Mutations in a minibinder designed against a PilZ domain-containing protein

The target was a PilZ domain-containing protein from Myxococcia.

Target sequence: MPERRKTDPRAIRPEKTDRRCGDRRDSHRLPIEVEVAEGNGPFEKHQGDISIGGMFFEKPLSLPIGASVHLRFTLPGIERTLEVRGEVVEVTNVGGAFTAGTRVRFSDLDVRSELLIARYLDQNRQA

Starting binder sequence: SLEREIEREARKLPPEVQEFFRRYRDVFIRYMRRYEAREGGRLSDREFRRRFRRALIAAFRDWAREEAAQ

The two are predicted to dock like this:
Amino acid sequence: MPERRKTDPRAIRPEKTDRRCGDRRDSHRLPIEVEVAEGNGPFEKHQGDISIGGMFFEKPLSLPIGASVHLRFTLPGIERTLEVRGEVVEVTNVGGAFTAGTRVRFSDLDVRSELLIARYLDQNRQA
Amino acid sequence: SLEREIEREARKLPPEVQEFFRRYRDVFIRYMRRYEAREGGRLSDREFRRRFRRALIAAFRDWAREEAAQ
């Protein structure tokens, strides 16, 4: 017998807290080198970091919020190279004490890829 | 809640799968929330549970295979 899955959209108005609640619980980040490609362009290497929900890299792309990019990176210690899509959520052009760059969220991440990232983050948090 | 539902489903699986789930619990919660949101709440409870079980079992098999290869 079906439960609340059939008609969930009307039960909640989640947009007012979604960015804050989710972001705080997923703040663990590790340094990583990532290759980034725009459209069918070449992959270019950048320094950055990775969290369970996305990546930041030290290149402020000239793309609008919501634009899609290709990300390719190898998780140290796992020896697996992942290629996933990211969606631009913020571009920072401020220099000085803060690093300019682009923040993306993973937009098409299957569970296998997410578990590899989670395993990497978990193993380097030290249990 | 979603968390309670997947915990209940995980308890029906062998102990080693349960331990794996407990270690990566947040991954599966995040995955299932995204999956549910993508479907717009149109999933039945049966489809939801089936998706979770398949994802967990497949992930456990991959994890166990990589542990054996070390």

All structures and outcomes described here were predicted computationally, and none was tested by experiment.

The first design carried F48L and E66D, both in binder helix 3. The starting binder, which served as the baseline, had no reliable placement on the target, so neither Phe48 nor Glu66 had known partners. Predicted binding was unchanged. The placement stayed uncertain, and neither mutation was kept.

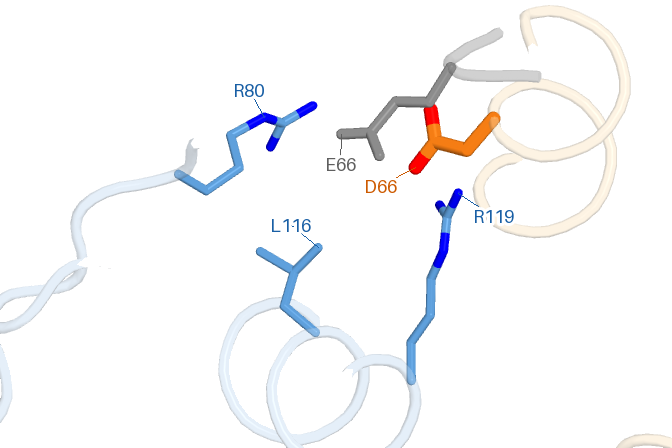
E66D near target Arg80, Leu116 and Arg119, with the old side chain in gray, the new one in orange and target residues in blue. Only one of the repeated predictions is pictured each time, with dashes for its possible hydrogen bonds; only those that persist from model to model count as bonds in the text.

L2R in helix 1 was paired with E36Q in helix 2, again at positions without assignable contacts. Predicted binding stayed about the same. Adding a positive charge and removing a negative one did not settle the binder onto a site, and the baseline stood.

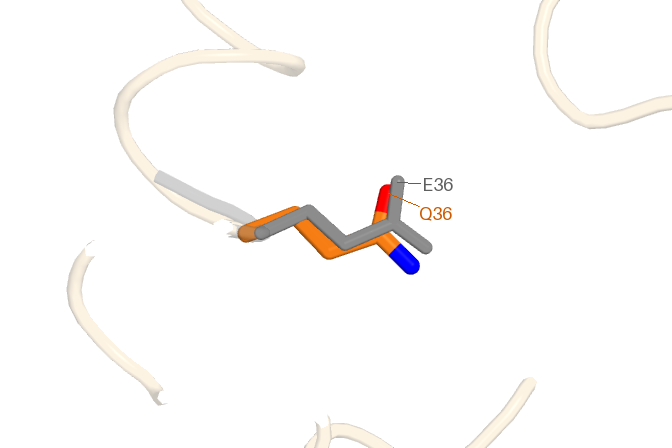
E36Q, with no target residue near enough to draw.

A55V and D62E enlarged two helix 3 residues, Ala55 and Asp62, whose partners were likewise unknown. Predicted binding improved, and this design became the baseline. The binder now had a defined position, with Val55 against target Val111 and Glu62 lying along target Arg112 in a salt bridge. Added nonpolar surface and a longer acidic side chain may both have helped, but their effects were not separated.

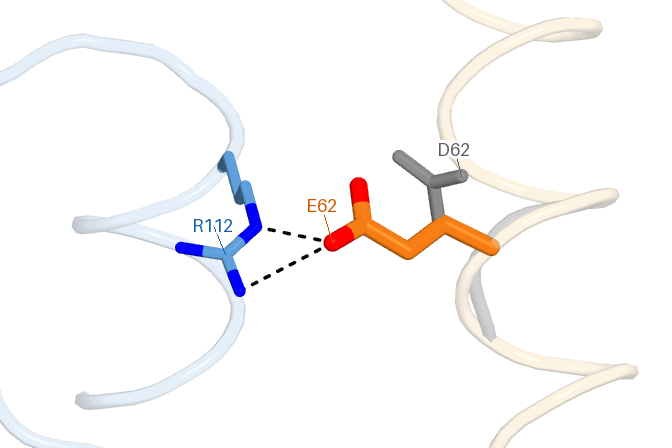
D62E beside target Arg112.

Y24W and V27L were made together in helix 2. Binder Tyr24 had rested on target Leu115, Ala118 and Arg119, and Val27 on target Glu114 and Leu115. The pair reduced predicted binding and was discarded. The binder could no longer be placed reliably, perhaps because one or both larger side chains crowded the target helix.

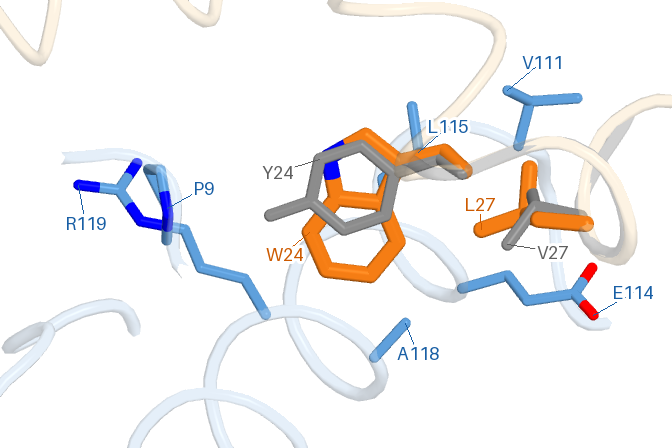
Y24W and V27L with target Pro9, Val111, Glu114, Leu115, Ala118 and Arg119.

The next design combined R34N in helix 2 with E66W in helix 3. Binder Arg34 had formed a salt bridge with target Glu114, and Glu66 had paired with target Arg80 and Arg119. Predicted binding was reduced, and the baseline was retained. No dependable pose remained. Neither replacement was charged, so lost charge pairing was a likely cause, although neither position could be singled out.

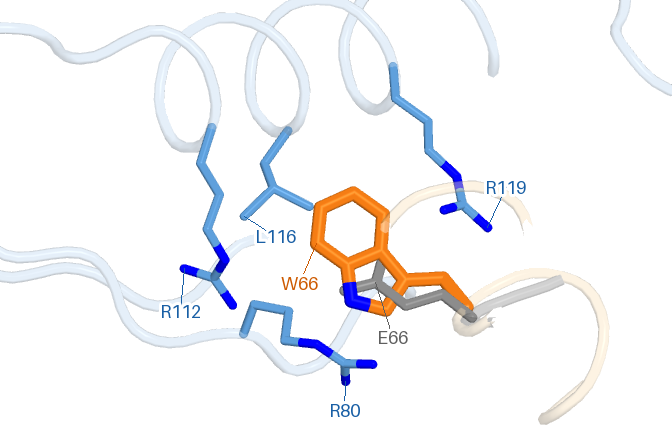
E66W with target Arg80, Arg112, Leu116 and Arg119.

E19G removed a helix 2 side chain that had no consistent contact with the target. Predicted binding was essentially unchanged, and the mutation was not kept. The binder shifted, but Gly19 found no partner either, suggesting that this position contributed little.

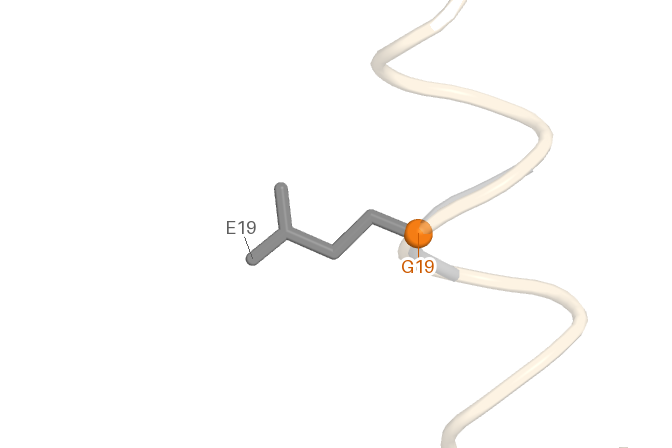
E19G, with no target residue within drawing range.

R23Y in helix 2 was combined with E67N in helix 3. Binder Arg23 had no regular partner, and Glu67 only grazed target Arg119. Predicted binding fell, and both mutations were dropped. The pose became uncertain, a loss that the sparse contacts of the old residues did not explain.

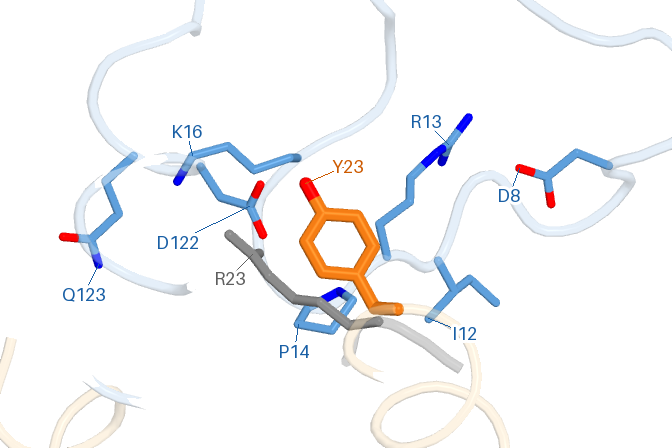
R23Y with target Asp8, Ile12, Arg13, Pro14, Lys16, Asp122 and Gln123.

E19Q replaced the noncontacting Glu19 with a neutral residue of similar size. There was no appreciable change in predicted binding, and the baseline stood. Gln19 also stayed clear of the target. The binder moved, and its Arg34 gained a hydrogen bond to the backbone of target Leu109, without evident benefit.

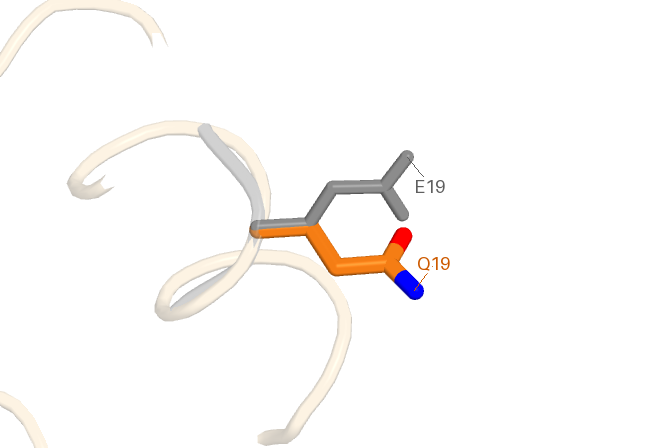
E19Q, with no target residue close enough to show.

E67Q neutralized binder Glu67, which had brushed target Arg119. Predicted binding was about level with the baseline, which was retained. Gln67 had no lasting contact, and the shifted binder again showed the hydrogen bond from Arg34 to target Leu109. The charge at position 67 thus seemed dispensable, hinting that R23Y mattered more in the earlier pair, although asparagine was never tested alone.

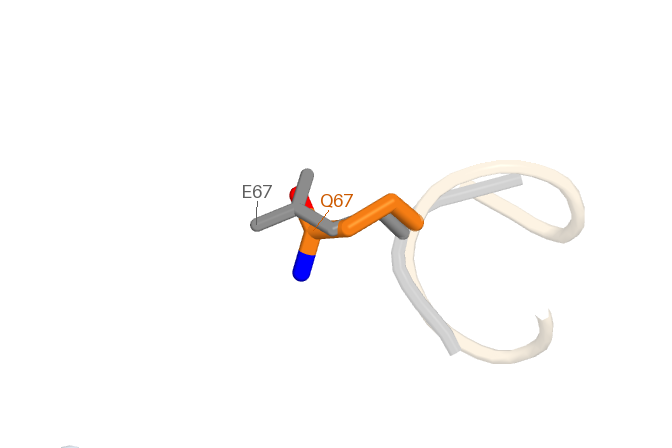
E67Q, with no target residue nearby to draw.

A59L lengthened a helix 3 residue that had only just reached target Leu115. Predicted binding improved greatly, making this design the baseline. The binder repositioned, with Leu59 lying against target Val111, Arg112 and Leu115. Leucine probably filled space that alanine had left open, covering the hydrophobic valine and leucine along with the nonpolar stem of the arginine.

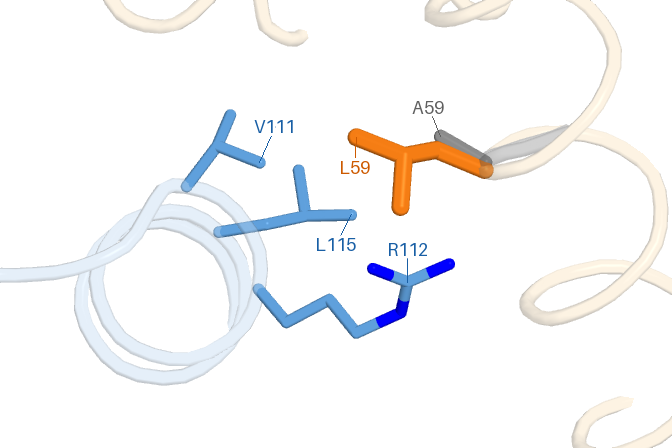
A59L with target Val111, Arg112 and Leu115.

W63Y, one helical turn further on, replaced a tryptophan that had leaned on target Arg119. The mutation improved predicted binding and was carried forward. Tyr63 lay against the same arginine in a shifted pose. Both rings can pack well on arginine, so the contacts did not account for the gain; the smaller ring may have let the helices sit together more comfortably.

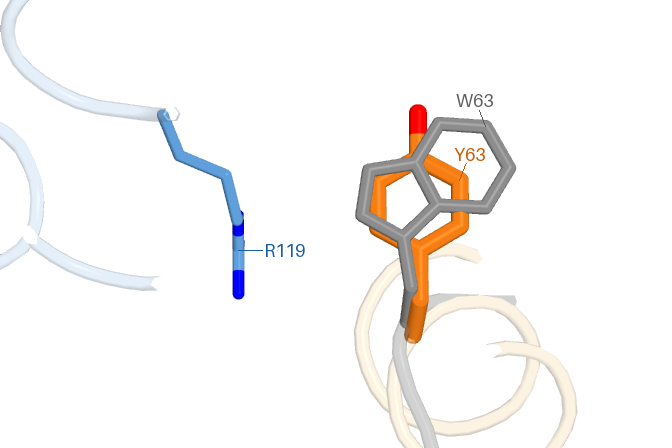
W63Y beside target Arg119.

Y24I exchanged the helix 2 ring that covered target Leu115, Ala118 and Arg119 for a branched aliphatic side chain. Predicted binding was sharply reduced, and Tyr24 was retained. The binder lost its defined placement. Hydrophobicity alone appeared insufficient here, probably because isoleucine lacked the reach and flat face of the ring.

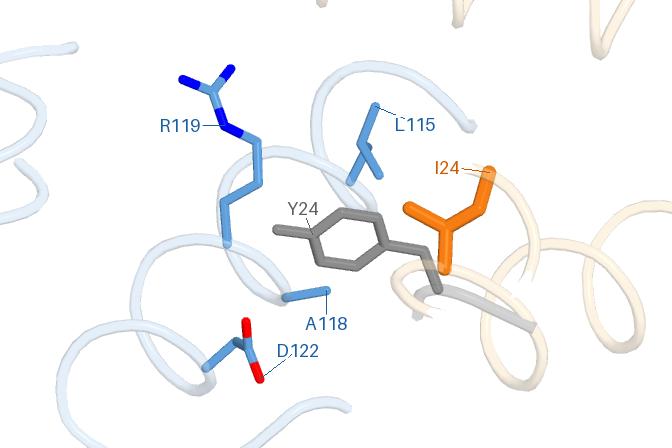
Y24I with target Leu115, Ala118, Arg119 and Asp122.

E62P placed proline in helix 3, where Glu62 had packed against target Arg112 and paired with its charge. A large reduction in predicted binding followed, and the mutation was rejected. No reliable pose was found. Proline cannot form the salt bridge and tends to distort helices, so it may have also disturbed the neighboring Leu59 and Tyr63.

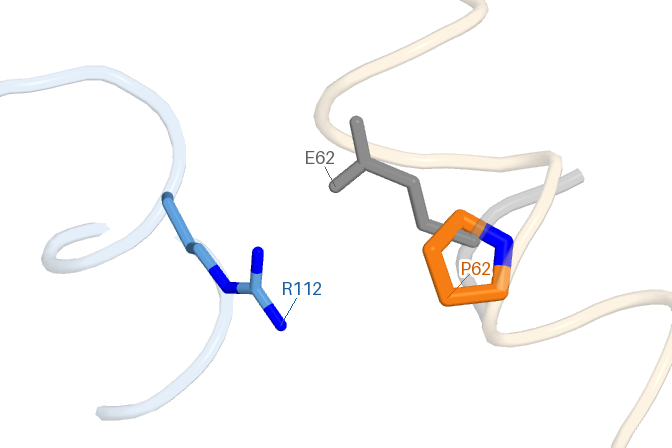
E62P beside target Arg112.

Y24F and D26G were introduced together in helix 2. Binder Tyr24 still covered target Leu115, Ala118 and Arg119, while binder Asp26 formed a salt bridge with target Arg25. Predicted binding was improved, and both mutations entered the baseline. Phe24 kept the tyrosine's partners and added target Asp122, while Gly26 gave up the bridge and lightly touched target Glu114. In the shifted pose, binder Glu5 and Glu36 gained salt bridges to target Arg5, with Glu36 also packing against it. Neither mutation could be credited alone, but position 24 appeared to suit a six-membered ring, with no need for the hydroxyl.

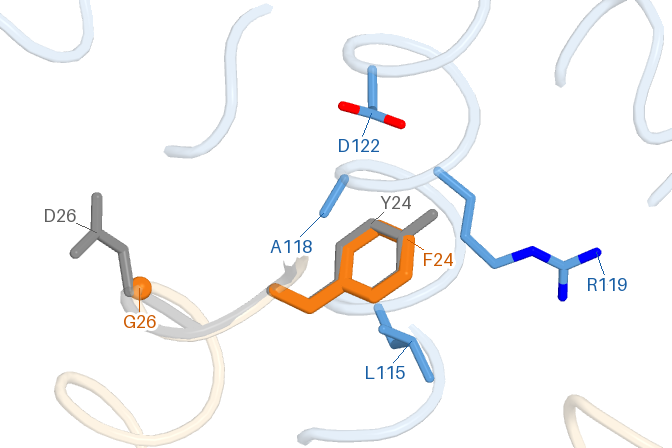
Y24F and D26G with target Leu115, Ala118, Arg119 and Asp122.

E5D shortened the helix 1 residue that paired with target Arg5. Predicted binding was unchanged, and Glu5 was kept. Asp5 had no regular partner, and as the binder shifted, Glu36 also lost hold of target Arg5 and binder Leu43 lost a backbone hydrogen bond to it. These contacts with the target's N-terminal loop therefore seemed to add little.

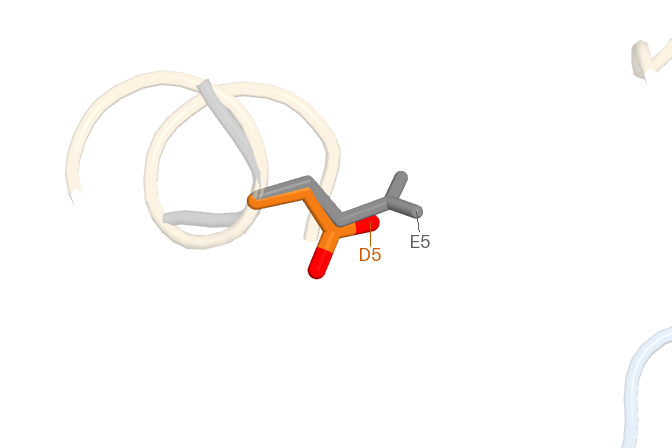
E5D, with no target residue near enough to draw.

R23E and R34K altered two helix 2 arginines. In the current baseline, Arg23 packed against target Asp122 and formed a salt bridge with it, while Arg34 paired with target Glu114. Predicted binding dropped steeply, and the design was discarded. Glu23 put a negative charge beside Asp122, and Lys34 bonded to the backbone of target Leu109 in place of the Glu114 bridge. Binder Phe24 also lost contact with target Asp122, as did Leu59 with target Arg112. Charge repulsion was a plausible cause, though the lysine may have contributed.

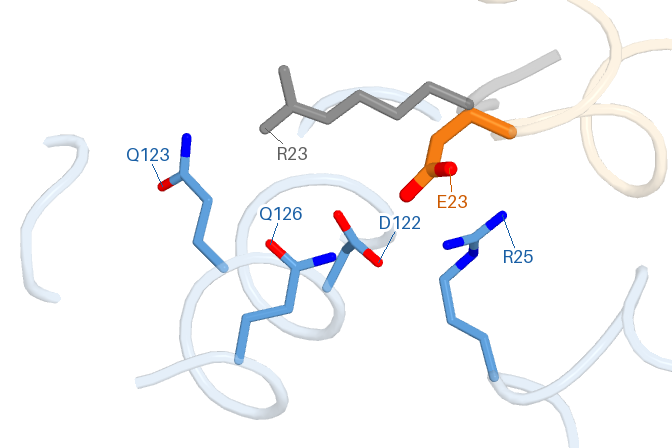
R23E with target Arg25, Asp122, Gln123 and Gln126.

V27M put a longer side chain in helix 2, where Val27 sat against target Glu114 and Leu115. Predicted binding was greatly reduced, so valine stayed. Met27 kept those partners and reached target Ala118, but binder Glu66 lost its salt bridge with target Arg80. The added contact may have wedged the proteins out of their best fit, consistent with the earlier loss in the design containing Leu27.

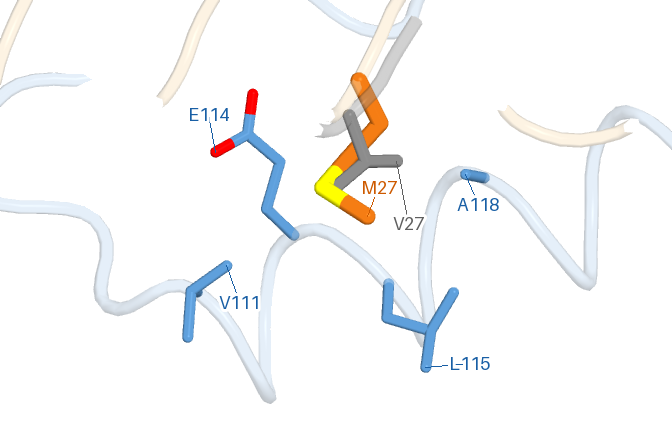
V27M with target Val111, Glu114, Leu115 and Ala118.

S44T, in the loop before helix 3, was combined with F60A in that helix. Binder Ser44 had touched target Glu3, whereas Phe60 had no persistent target contact. The pair left predicted binding about the same and was not adopted. Thr44 rested on target Pro2 instead, Ala60 made no regular contact, and binder Glu36 stopped packing against target Arg5. The contacts around the target's N-terminus again seemed adjustable.

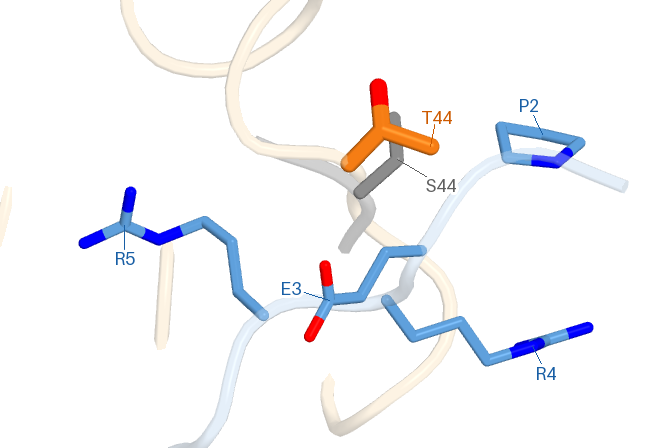
S44T with target Pro2, Glu3, Arg4 and Arg5.

R54E reversed the charge of a helix 3 residue with no consistent target partner. Predicted binding showed no real change, and the baseline was retained. Glu54 also made no stable contact, and the loss of a salt bridge between binder Asp45 and target Arg5 had no apparent cost.

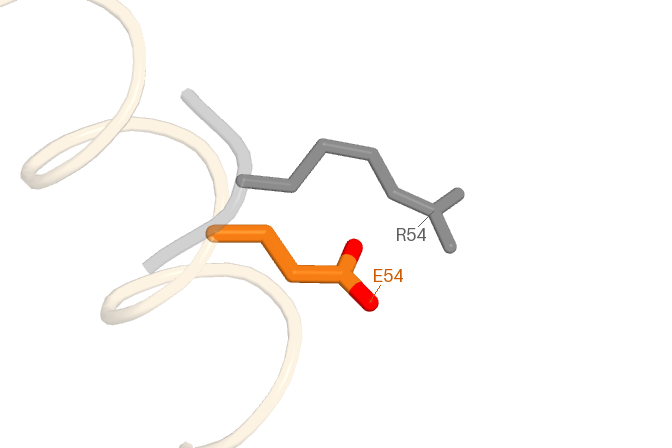
R54E, with no target residue close enough to show.

The best design overall was the baseline established by Y24F and D26G, which also carried A55V, D62E, A59L and W63Y. Its predicted binding was greatly improved over the start, and its interface was modelled with confidence.

Final binder sequence: SLEREIEREARKLPPEVQEFFRRFRGVFIRYMRRYEAREGGRLSDREFRRRFRRVLIALFREYAREEAAQ

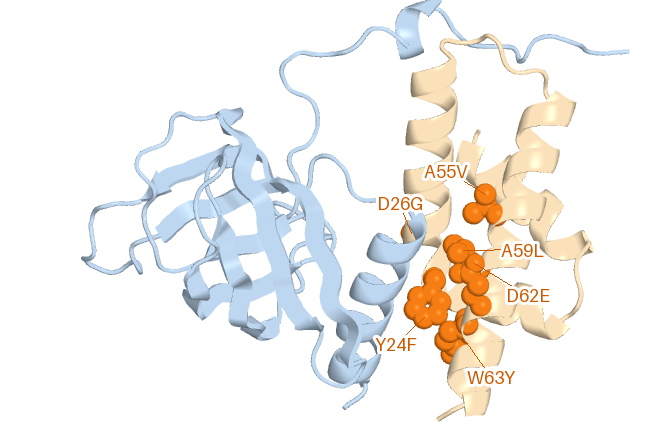
The final complex, with the target in pale blue, the binder in pale orange and side chains that differ from the start as orange spheres.

The predictions favored a binder whose helices 2 and 3 closely covered the target helix from Val111 to Asp122. At the center, binder Phe20, Phe24, Val27 and Leu59 gathered around target Leu115, while Tyr31 and Leu59 covered target Val111. The preferred side chains were leucine over alanine at position 59, a six-membered aromatic ring at 24, a compact valine at 27, and tyrosine over tryptophan at 63, against target Arg119. Val55 was retained but had no steady target contact in the final model.

Around this center, the favored designs matched the target's charges. Binder Arg23 paired with target Asp122, Arg30 with target Asp26 and Glu114, and Arg34 with target Glu114. On helix 3, Glu62 paired with target Arg112, and Glu66 with target Arg80 and Arg119. Support for these pairings came mostly from combined mutations, and binder positions 20, 30 and 31 were never varied. Binder positions 19, 54 and 67 tolerated the single mutations tried, and contacts with the target's N-terminal loop appeared to matter little.

The predictions argued against isoleucine at binder position 24, a longer side chain at 27 and proline at 62. With less certainty, they also disfavored tryptophan at 24, an acidic residue facing target Asp122, and removal of the charges at binder positions 34 and 66.